Mutating a minibinder against a streptococcal tetratricopeptide repeat protein

The target was a tetratricopeptide repeat protein from Streptococcus.

Target sequence: MSSRFKAHYAAYIEEDYEKAITEIDRVISINPTIQYTRFVKFDISEKFGDIKNMKSIIQFFEESELRSKYHNNYIYMKSLLIKREDSVKEAKKYFKNNIKNYTEQAKERFINRLEK

Starting binder: EEEEEEELEELLELFRRYRELIEAIRRQDELAQAYPGVDEEEIEEYKGFLRWFLRQYLEVAGLVRRRRRERRQ

Predicted starting complex, target first:
Amino acid sequence: MSSRFKAHYAAYIEEDYEKAITEIDRVISINPTIQYTRFVKFDISEKFGDIKNMKSIIQFFEESELRSKYHNNYIYMKSLLIKREDSVKEAKKYFKNNIKNYTEQAKERFINRLEK
Amino acid sequence: EEEEEEELEELLELFRRYRELIEAIRRQDELAQAYPGVDEEEIEEYKGFLRWFLRQYLEVAGLVRRRRRERRQ
């Protein structure tokens, strides 16, 4: 049995990027239709500044019907990429202009995360 | 005494890492509201970790407050 918890543990507690990525890629290969595991991979890639992986994951959703199904996840991932390639200001602008159906409380939590 | 301070610093660093992990899990749970199908077993693992972390955090916070009072006196 594989668990995305092992990937999170490797990333956050062990601070071992290669181990974390290897584990999450294994989980994805076992259950490739569970998109939550790709969001975990994005989080790990973003934590370690792996922009190539961030872009690859964003492109996967953009080139499929999954973009609309997971619209808010897509917008948040793009916002994090914009933060790294442009600025926090542009990331917040993009997020606010594109996010849908979130409460003001939820929007504020994600905006605060972008400002970190 | 120097060893005790190093042990406290290592413990605080460990809790910083666990806090970041818990925050990452919470963020994923908020995002998961948009896509059902998250494995319930994995969710229970995360909840167990959160309960364990809260116990450790309260113990560390108590230790830090006590050491700060002792240094002031």

The structures here are models, and every effect on binding was computed rather than measured.

1. Q28Y likely left complex formation unaffected. Gln28, on the binder's first helix, touched only the target's Phe39. Tyrosine also reached His8, Tyr36, Val40 and Asp43 and formed backbone hydrogen bonds, but the binder's Arg27 and Ala32 each lost a contact, perhaps offsetting the gain. The starting design remained the parent.

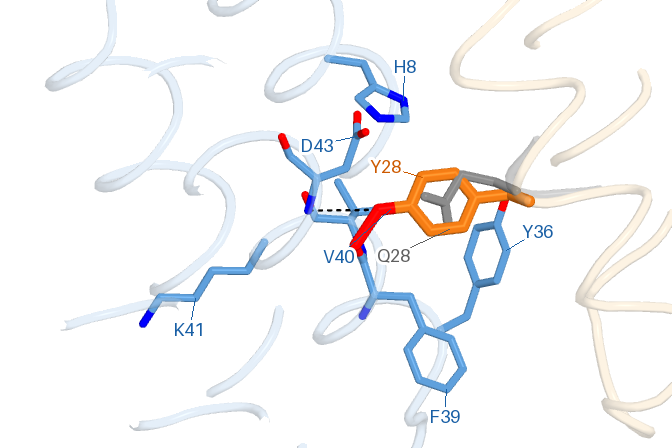
Q28Y near the target's His8, Tyr36, Phe39 and Asp43, with the old side chain gray, the new one orange and target residues blue. These views use one predicted model apiece and draw its polar contacts as dashes; the text counts only contacts that most of the models share.

2. What A24G was predicted to do to binding was weaken it. Ala24, also on the first helix, rested against the target's Tyr12, and the mutant could not be placed reliably. Glycine removes the methyl group and makes a helix floppier, and either might have mattered. It was dropped.

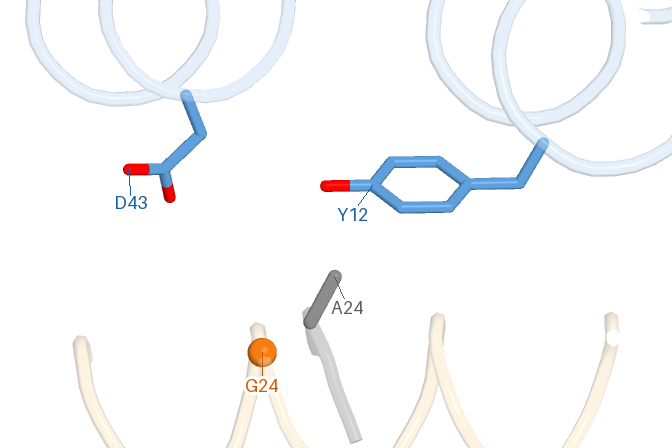
A24G beside the target's Tyr12 and Asp43.

3. After Y46F, the binder was predicted to hold the target about as tightly as the parent did. Tyr46, on the second helix, hydrogen-bonded to the target's Arg4 and lay against Arg4 and Phe5. Phenylalanine kept no lasting contact, so those interactions seemed dispensable. The parent stayed.

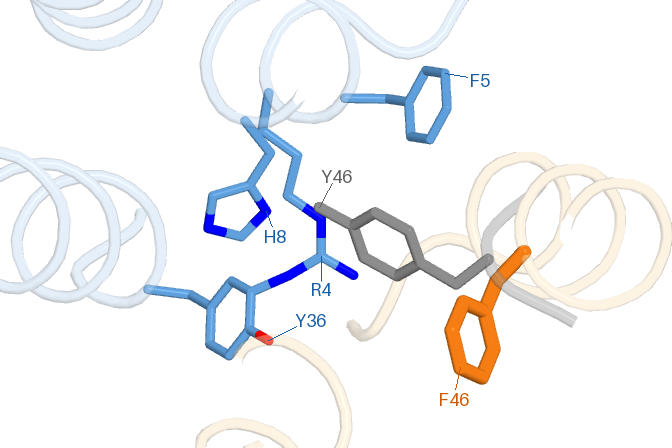
Y46F with the target's Arg4, Phe5, His8 and Tyr36.

4. Together, A24M, L31N and Y46Q likely disfavored complex formation. The docking became uncertain, and the mutant was discarded. Leu31, on the first helix, had nestled among the target's Asn73, Tyr76 and Phe110, a largely aromatic patch that polar asparagine might suit poorly. Crowding near the target's Tyr12 or the loss of the binder's Tyr46 could also have contributed.

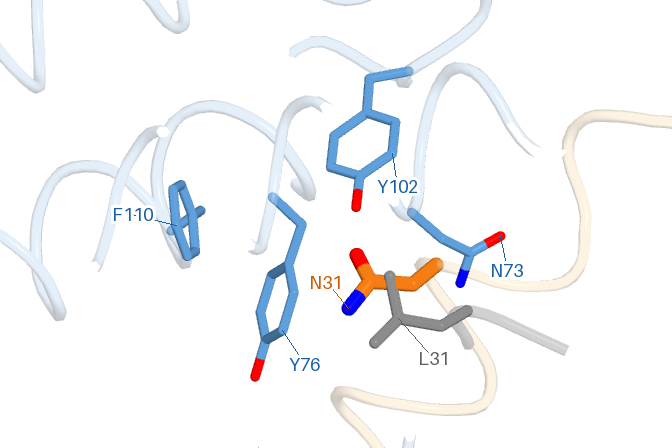
L31N among the target's Asn73, Tyr76, Tyr102 and Phe110.

5. The predicted effect of E30P was to weaken binding. Glu30 formed a salt bridge with the target's Arg109 and touched Phe110. Proline removes the charge and tends to disrupt a helix, which may explain why no convincing complex emerged. The binder kept Glu30.

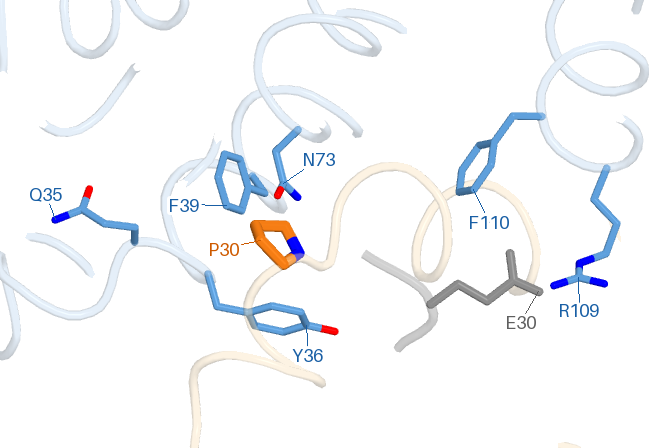
E30P laid onto the parent's pose, near the target's Arg109 and Phe110.

6. After Q28W, the binder was expected to grip more tightly than the parent. Where glutamine met only the target's Phe39, tryptophan spread across Tyr36, Phe39, Phe42, Asp43, Tyr76 and Met77, hydrogen-bonding to Asp43. Its broad ring apparently filled a hydrophobic pocket, reaching Phe42, Tyr76 and Met77, which tyrosine had missed. This mutant became the parent.

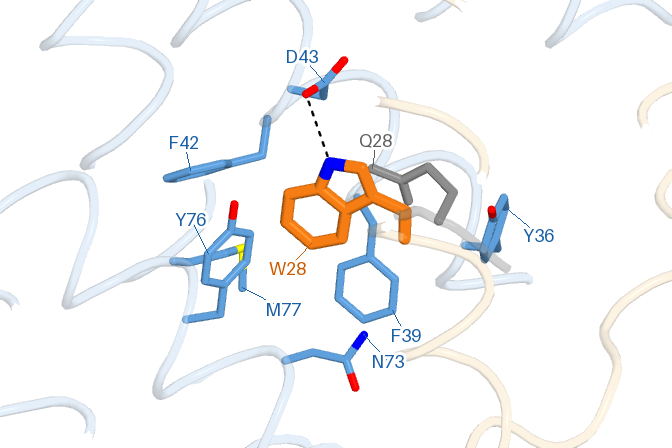
Q28W amid the target's Phe39, Phe42, Asp43, Tyr76 and Met77.

7. A34S, E41Q and E45Y likely favored complex formation, and all were carried forward. Position 34 ends the first helix, and the others lie on the second. None of the new side chains made a stable target contact, and Glu45's hydrogen bond to the backbone of the target's Ser2 disappeared, so the contacts did not explain the gain.

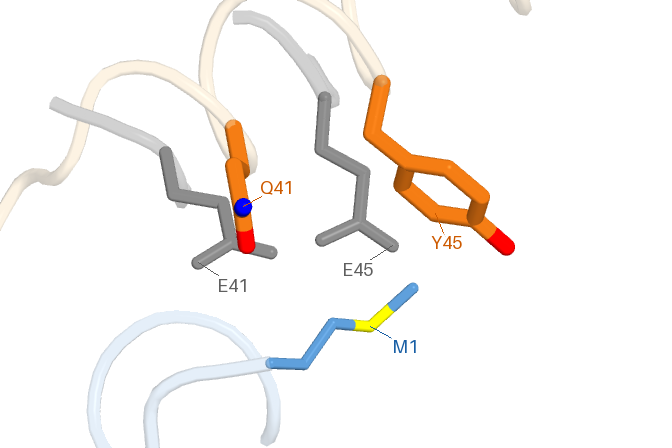
E45Y and E41Q near the target's Met1, with the old binder laid onto the new pose.

8. What E20S and A32G did to modelled binding was weaken it greatly. Glu20 had leaned on the target's Tyr12 and paired with Lys47, while Ala32 touched Tyr36. Losing the salt bridge or loosening the first helix with glycine could each explain why the mutant found no dependable position. Neither was kept.

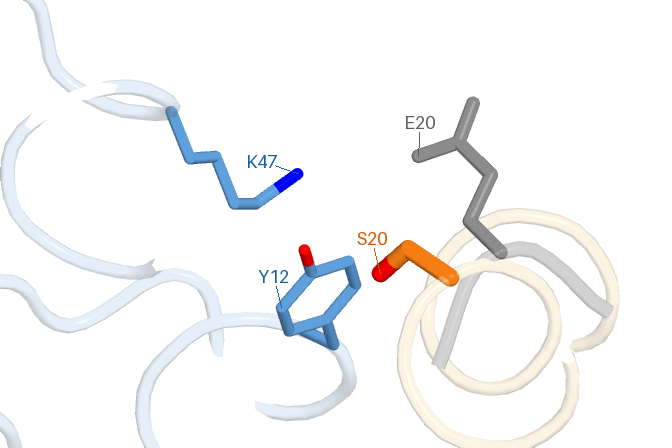
E20S laid onto the parent's pose, beside the target's Tyr12 and Lys47.

9. With E13R and Y35H, the predicted grip was about the same as the parent's. Arg13 removed a like-charge pairing with the target's Glu15 but made no lasting contact, and the binder's Arg16 lost its salt bridge there. In the binder's loop, His35 traded the target's Tyr36 for Tyr70, Asn72 and a hydrogen bond to the His71 backbone. The parent was unchanged.

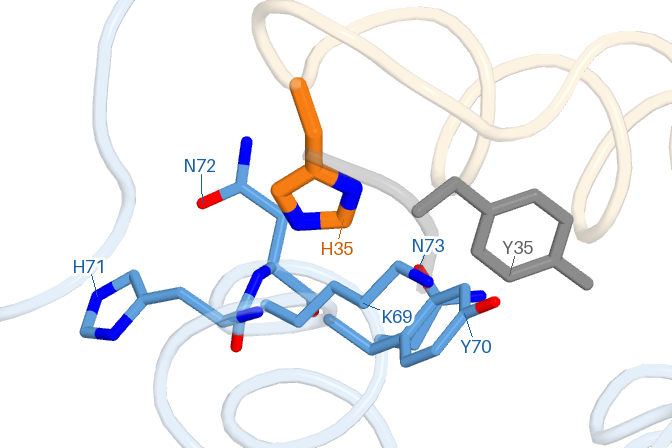
Y35H by the target's Tyr70, His71 and Asn72, with the old binder laid onto the new pose.

10. P36E likely made no real difference to complex formation. Neither proline nor glutamate at this loop position engaged the target consistently. A salt bridge appeared between the binder's Glu42 and the target's Arg4, but the mutation was not adopted.

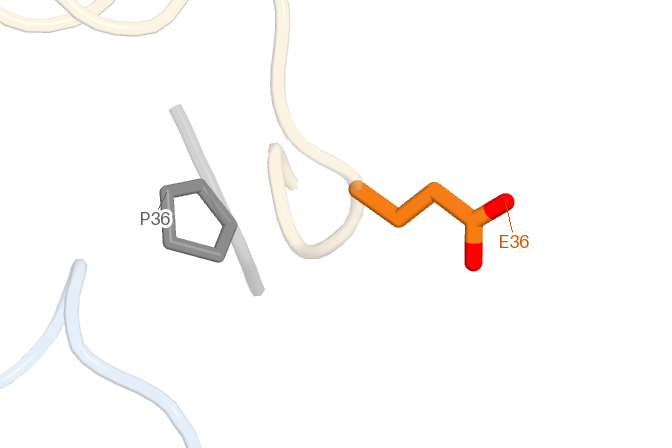
P36E, with the old binder laid onto the new pose and no target residue close enough to draw.

11. What Y35D was predicted to do to binding was strengthen it. Tyr35 had touched only the target's Tyr36. With the binder repositioned, aspartate hydrogen-bonded to the backbone of the target's His71, Asn72 and Asn73. These begin a helix, where exposed NH groups welcome a negative charge, so aspartate probably capped it better than histidine could. The binder's Ser34 also gained a hydrogen bond to Asn72. This was the new parent.

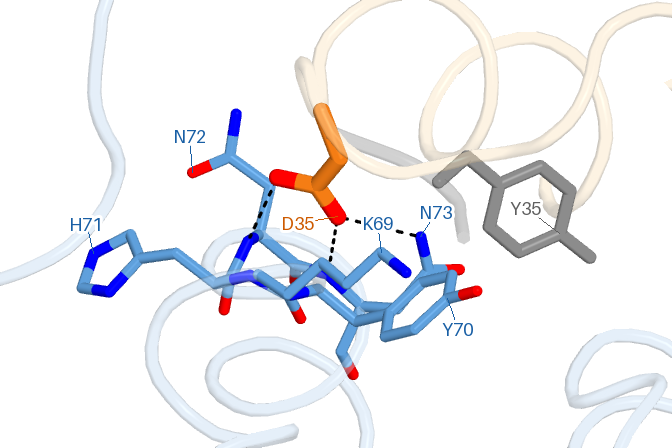
Y35D by the target's His71, Asn72 and Asn73, with the old binder laid onto the new pose.

12. After R16P, R27K and F53L, the binder was expected to hold on more loosely than the parent. Lys27 preserved arginine's contacts with the target's Tyr76, Phe110 and Arg113, and Leu53, on the second helix, swapped Phe5 for Tyr9. Pro16 gave up a salt bridge to Glu15 and may have distorted the first helix, though it was not tested alone. The set was dropped.

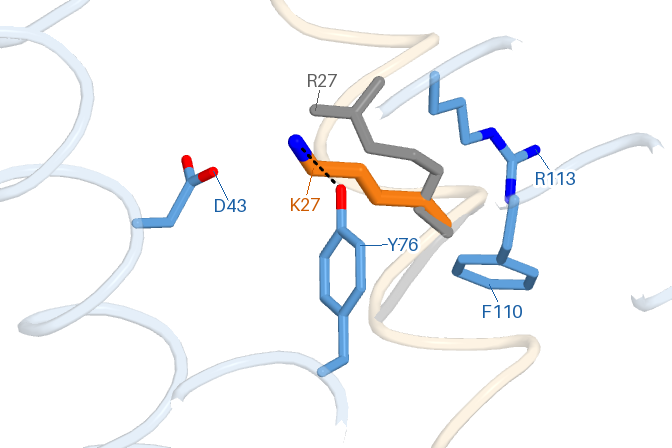
R27K with the target's Asp43, Tyr76, Phe110 and Arg113.

13. L31E likely disfavored complex formation strongly. Leucine had sat against the target's Asn72, Tyr76 and Phe110. Glutamate left them for Asn73 and a hydrogen bond to Tyr102, the binder shifted, and its Trp28 lost touch with the target's Phe42. The aromatic patch seemed to need a greasy partner, and Leu31 stayed.

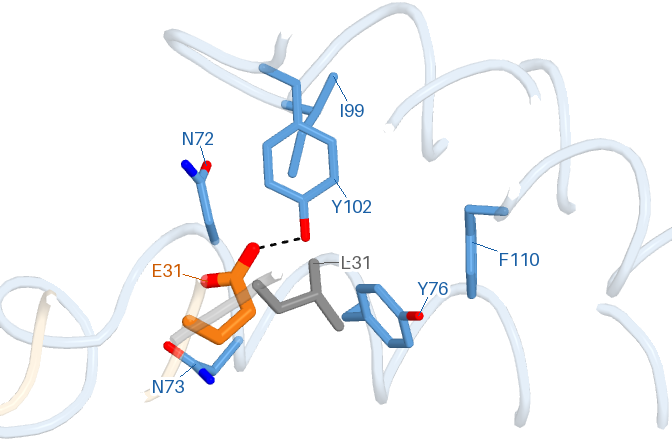
L31E among the target's Asn72, Tyr76, Tyr102 and Phe110.

14. The computed effect of R17F was to weaken binding sharply. Arg17, on the first helix, lay along the target's Tyr12, Ile13 and Glu15, hydrogen-bonding to the Ile13 backbone and forming a salt bridge with Glu15. Phenylalanine can make neither bond, and the mutant had no trustworthy placement. It was set aside.

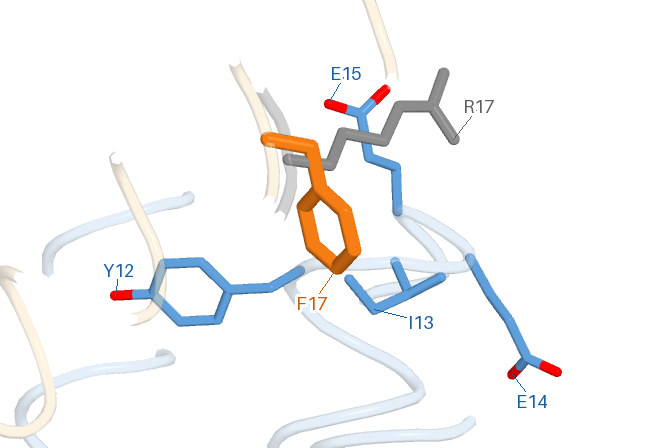
R17F laid onto the parent's pose, near the target's Tyr12, Ile13 and Glu15.

15. After R17V, the predicted hold was far looser than the parent's. Valine touched only the target's Ile13, and the binder's Arg16 also lost its bridge to Glu15. With large and small hydrophobic replacements both faring badly, arginine's charge and hydrogen bonding looked important, and it was retained.

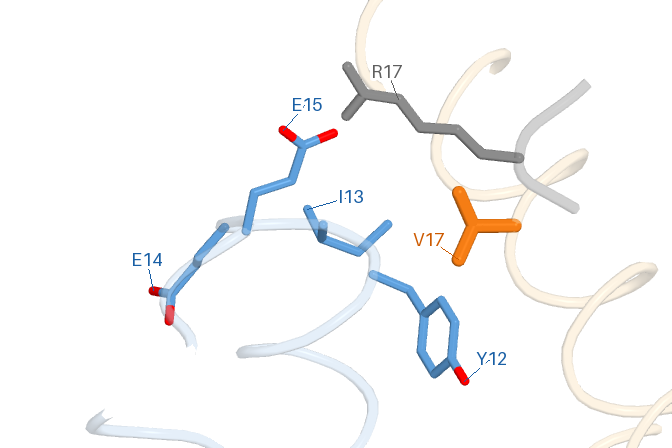
R17V near the target's Tyr12, Ile13 and Glu15.

16. E20Y and F53W likely disfavored complex formation heavily, and the modelled arrangement was unreliable. Tyr20 could not keep the salt bridge to the target's Lys47, while Trp53 added bulk where phenylalanine had met the target's Phe5. As with mutant 8, the loss of Glu20 was a suspect but was not isolated. The parent stood.

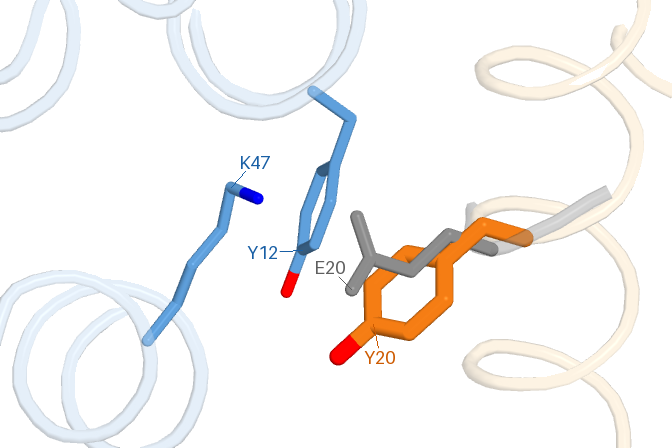
E20Y beside the target's Tyr12 and Lys47.

17. What F49A and R71V did to predicted binding was strengthen it greatly. Phe49, on the second helix, had touched the target's Met1, Ser2 and Phe5, while alanine kept only Phe5. Position 71 engaged the target neither before nor after. Elsewhere, the binder's Trp28, Ser34 and Gln41 gained contacts, while its Ala32 and Asp35 lost some. Less bulk may have let the helix settle, but neither mutation could be credited alone. Both entered the parent.

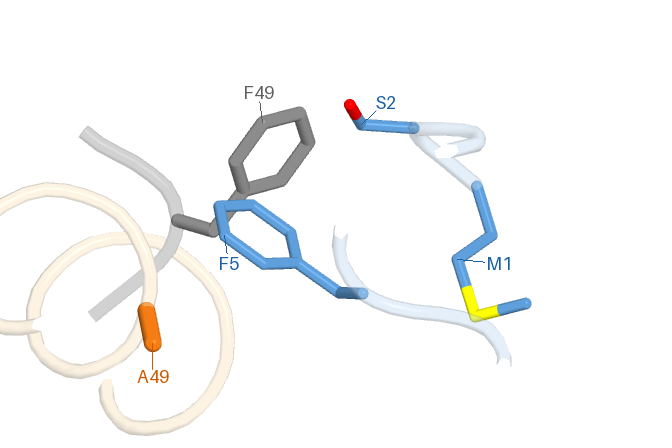
F49A with the target's Met1, Ser2 and Phe5.

18. After R17A, A24N and P36E, the binder was expected to hold on far more loosely than the parent, and its position shifted. Ala17 touched only the target's Ile13, Asn24 hydrogen-bonded to Tyr12, and position 36 still just grazed Asn101. Earlier results pointed to the loss of Arg17, although Asn24 may have contributed. None was kept.

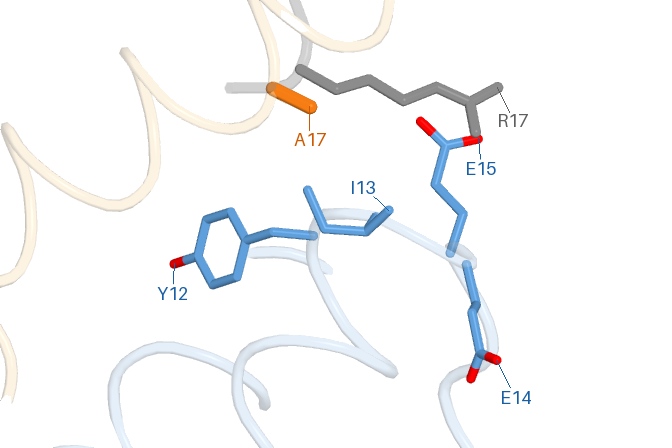
R17A near the target's Tyr12, Ile13 and Glu15.

19. L21M, R27Q and S34G likely disfavored complex formation. Met21 matched leucine's contacts with the target's His8, Tyr12 and Ile13. Gln27 kept the hydrogen bond to Tyr76 but lost Phe110, and Gly34 reached Asn72 through its backbone but lost Tyr102. That thinner packing may have outweighed new contacts from the binder's Glu30 and Leu31 to Tyr102. The parent was retained.

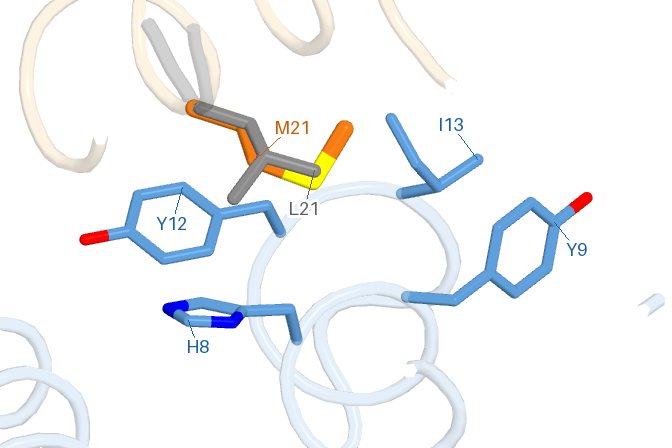
L21M among the target's His8, Tyr9, Tyr12 and Ile13.

The best design overall was mutant 17, carrying Q28W, A34S, Y35D, E41Q, E45Y, F49A and R71V. It was predicted to bind far better than the starting design, with a confidently modelled interface.

Final binder: EEEEEEELEELLELFRRYRELIEAIRRWDELAQSDPGVDEQEIEYYKGALRWFLRQYLEVAGLVRRRRREVRQ

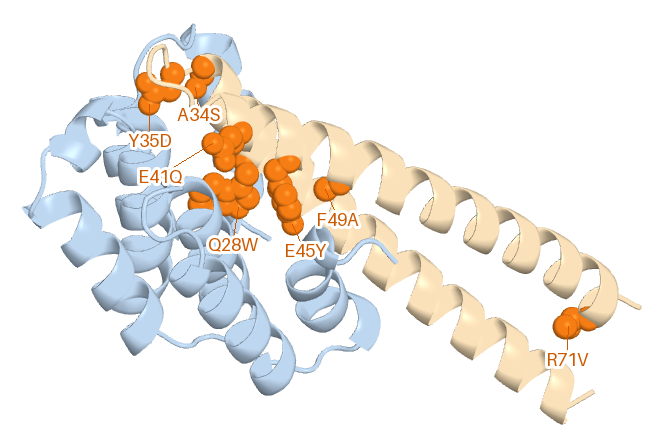
The whole final complex, with the target pale blue, the binder pale orange and side chains that differ from the start as orange spheres.

For this target, the predictions favored an interface carried mainly by the binder's first helix and loop. The clearest preferences were arginine at 17 for the target's Ile13 backbone and Glu15, tryptophan at 28 for the pocket around Phe39 and Phe42, leucine at 31 against Tyr76 and Phe110, and aspartate at 35 for the backbone of His71 and Asn72. They also supported keeping Ala24 against the target's Tyr12, Glu30 near Arg109 and, less directly, Glu20 near Lys47.

On the binder's second helix, Tyr45, Ala49, Trp52 and Phe53 ended up around the target's Phe5, though their individual worth was not established. The predictions argued against a nonpolar residue at binder position 17, a negative charge at 31, and glycine or proline in the first helix. Extra contacts alone did not guarantee a better predicted binder.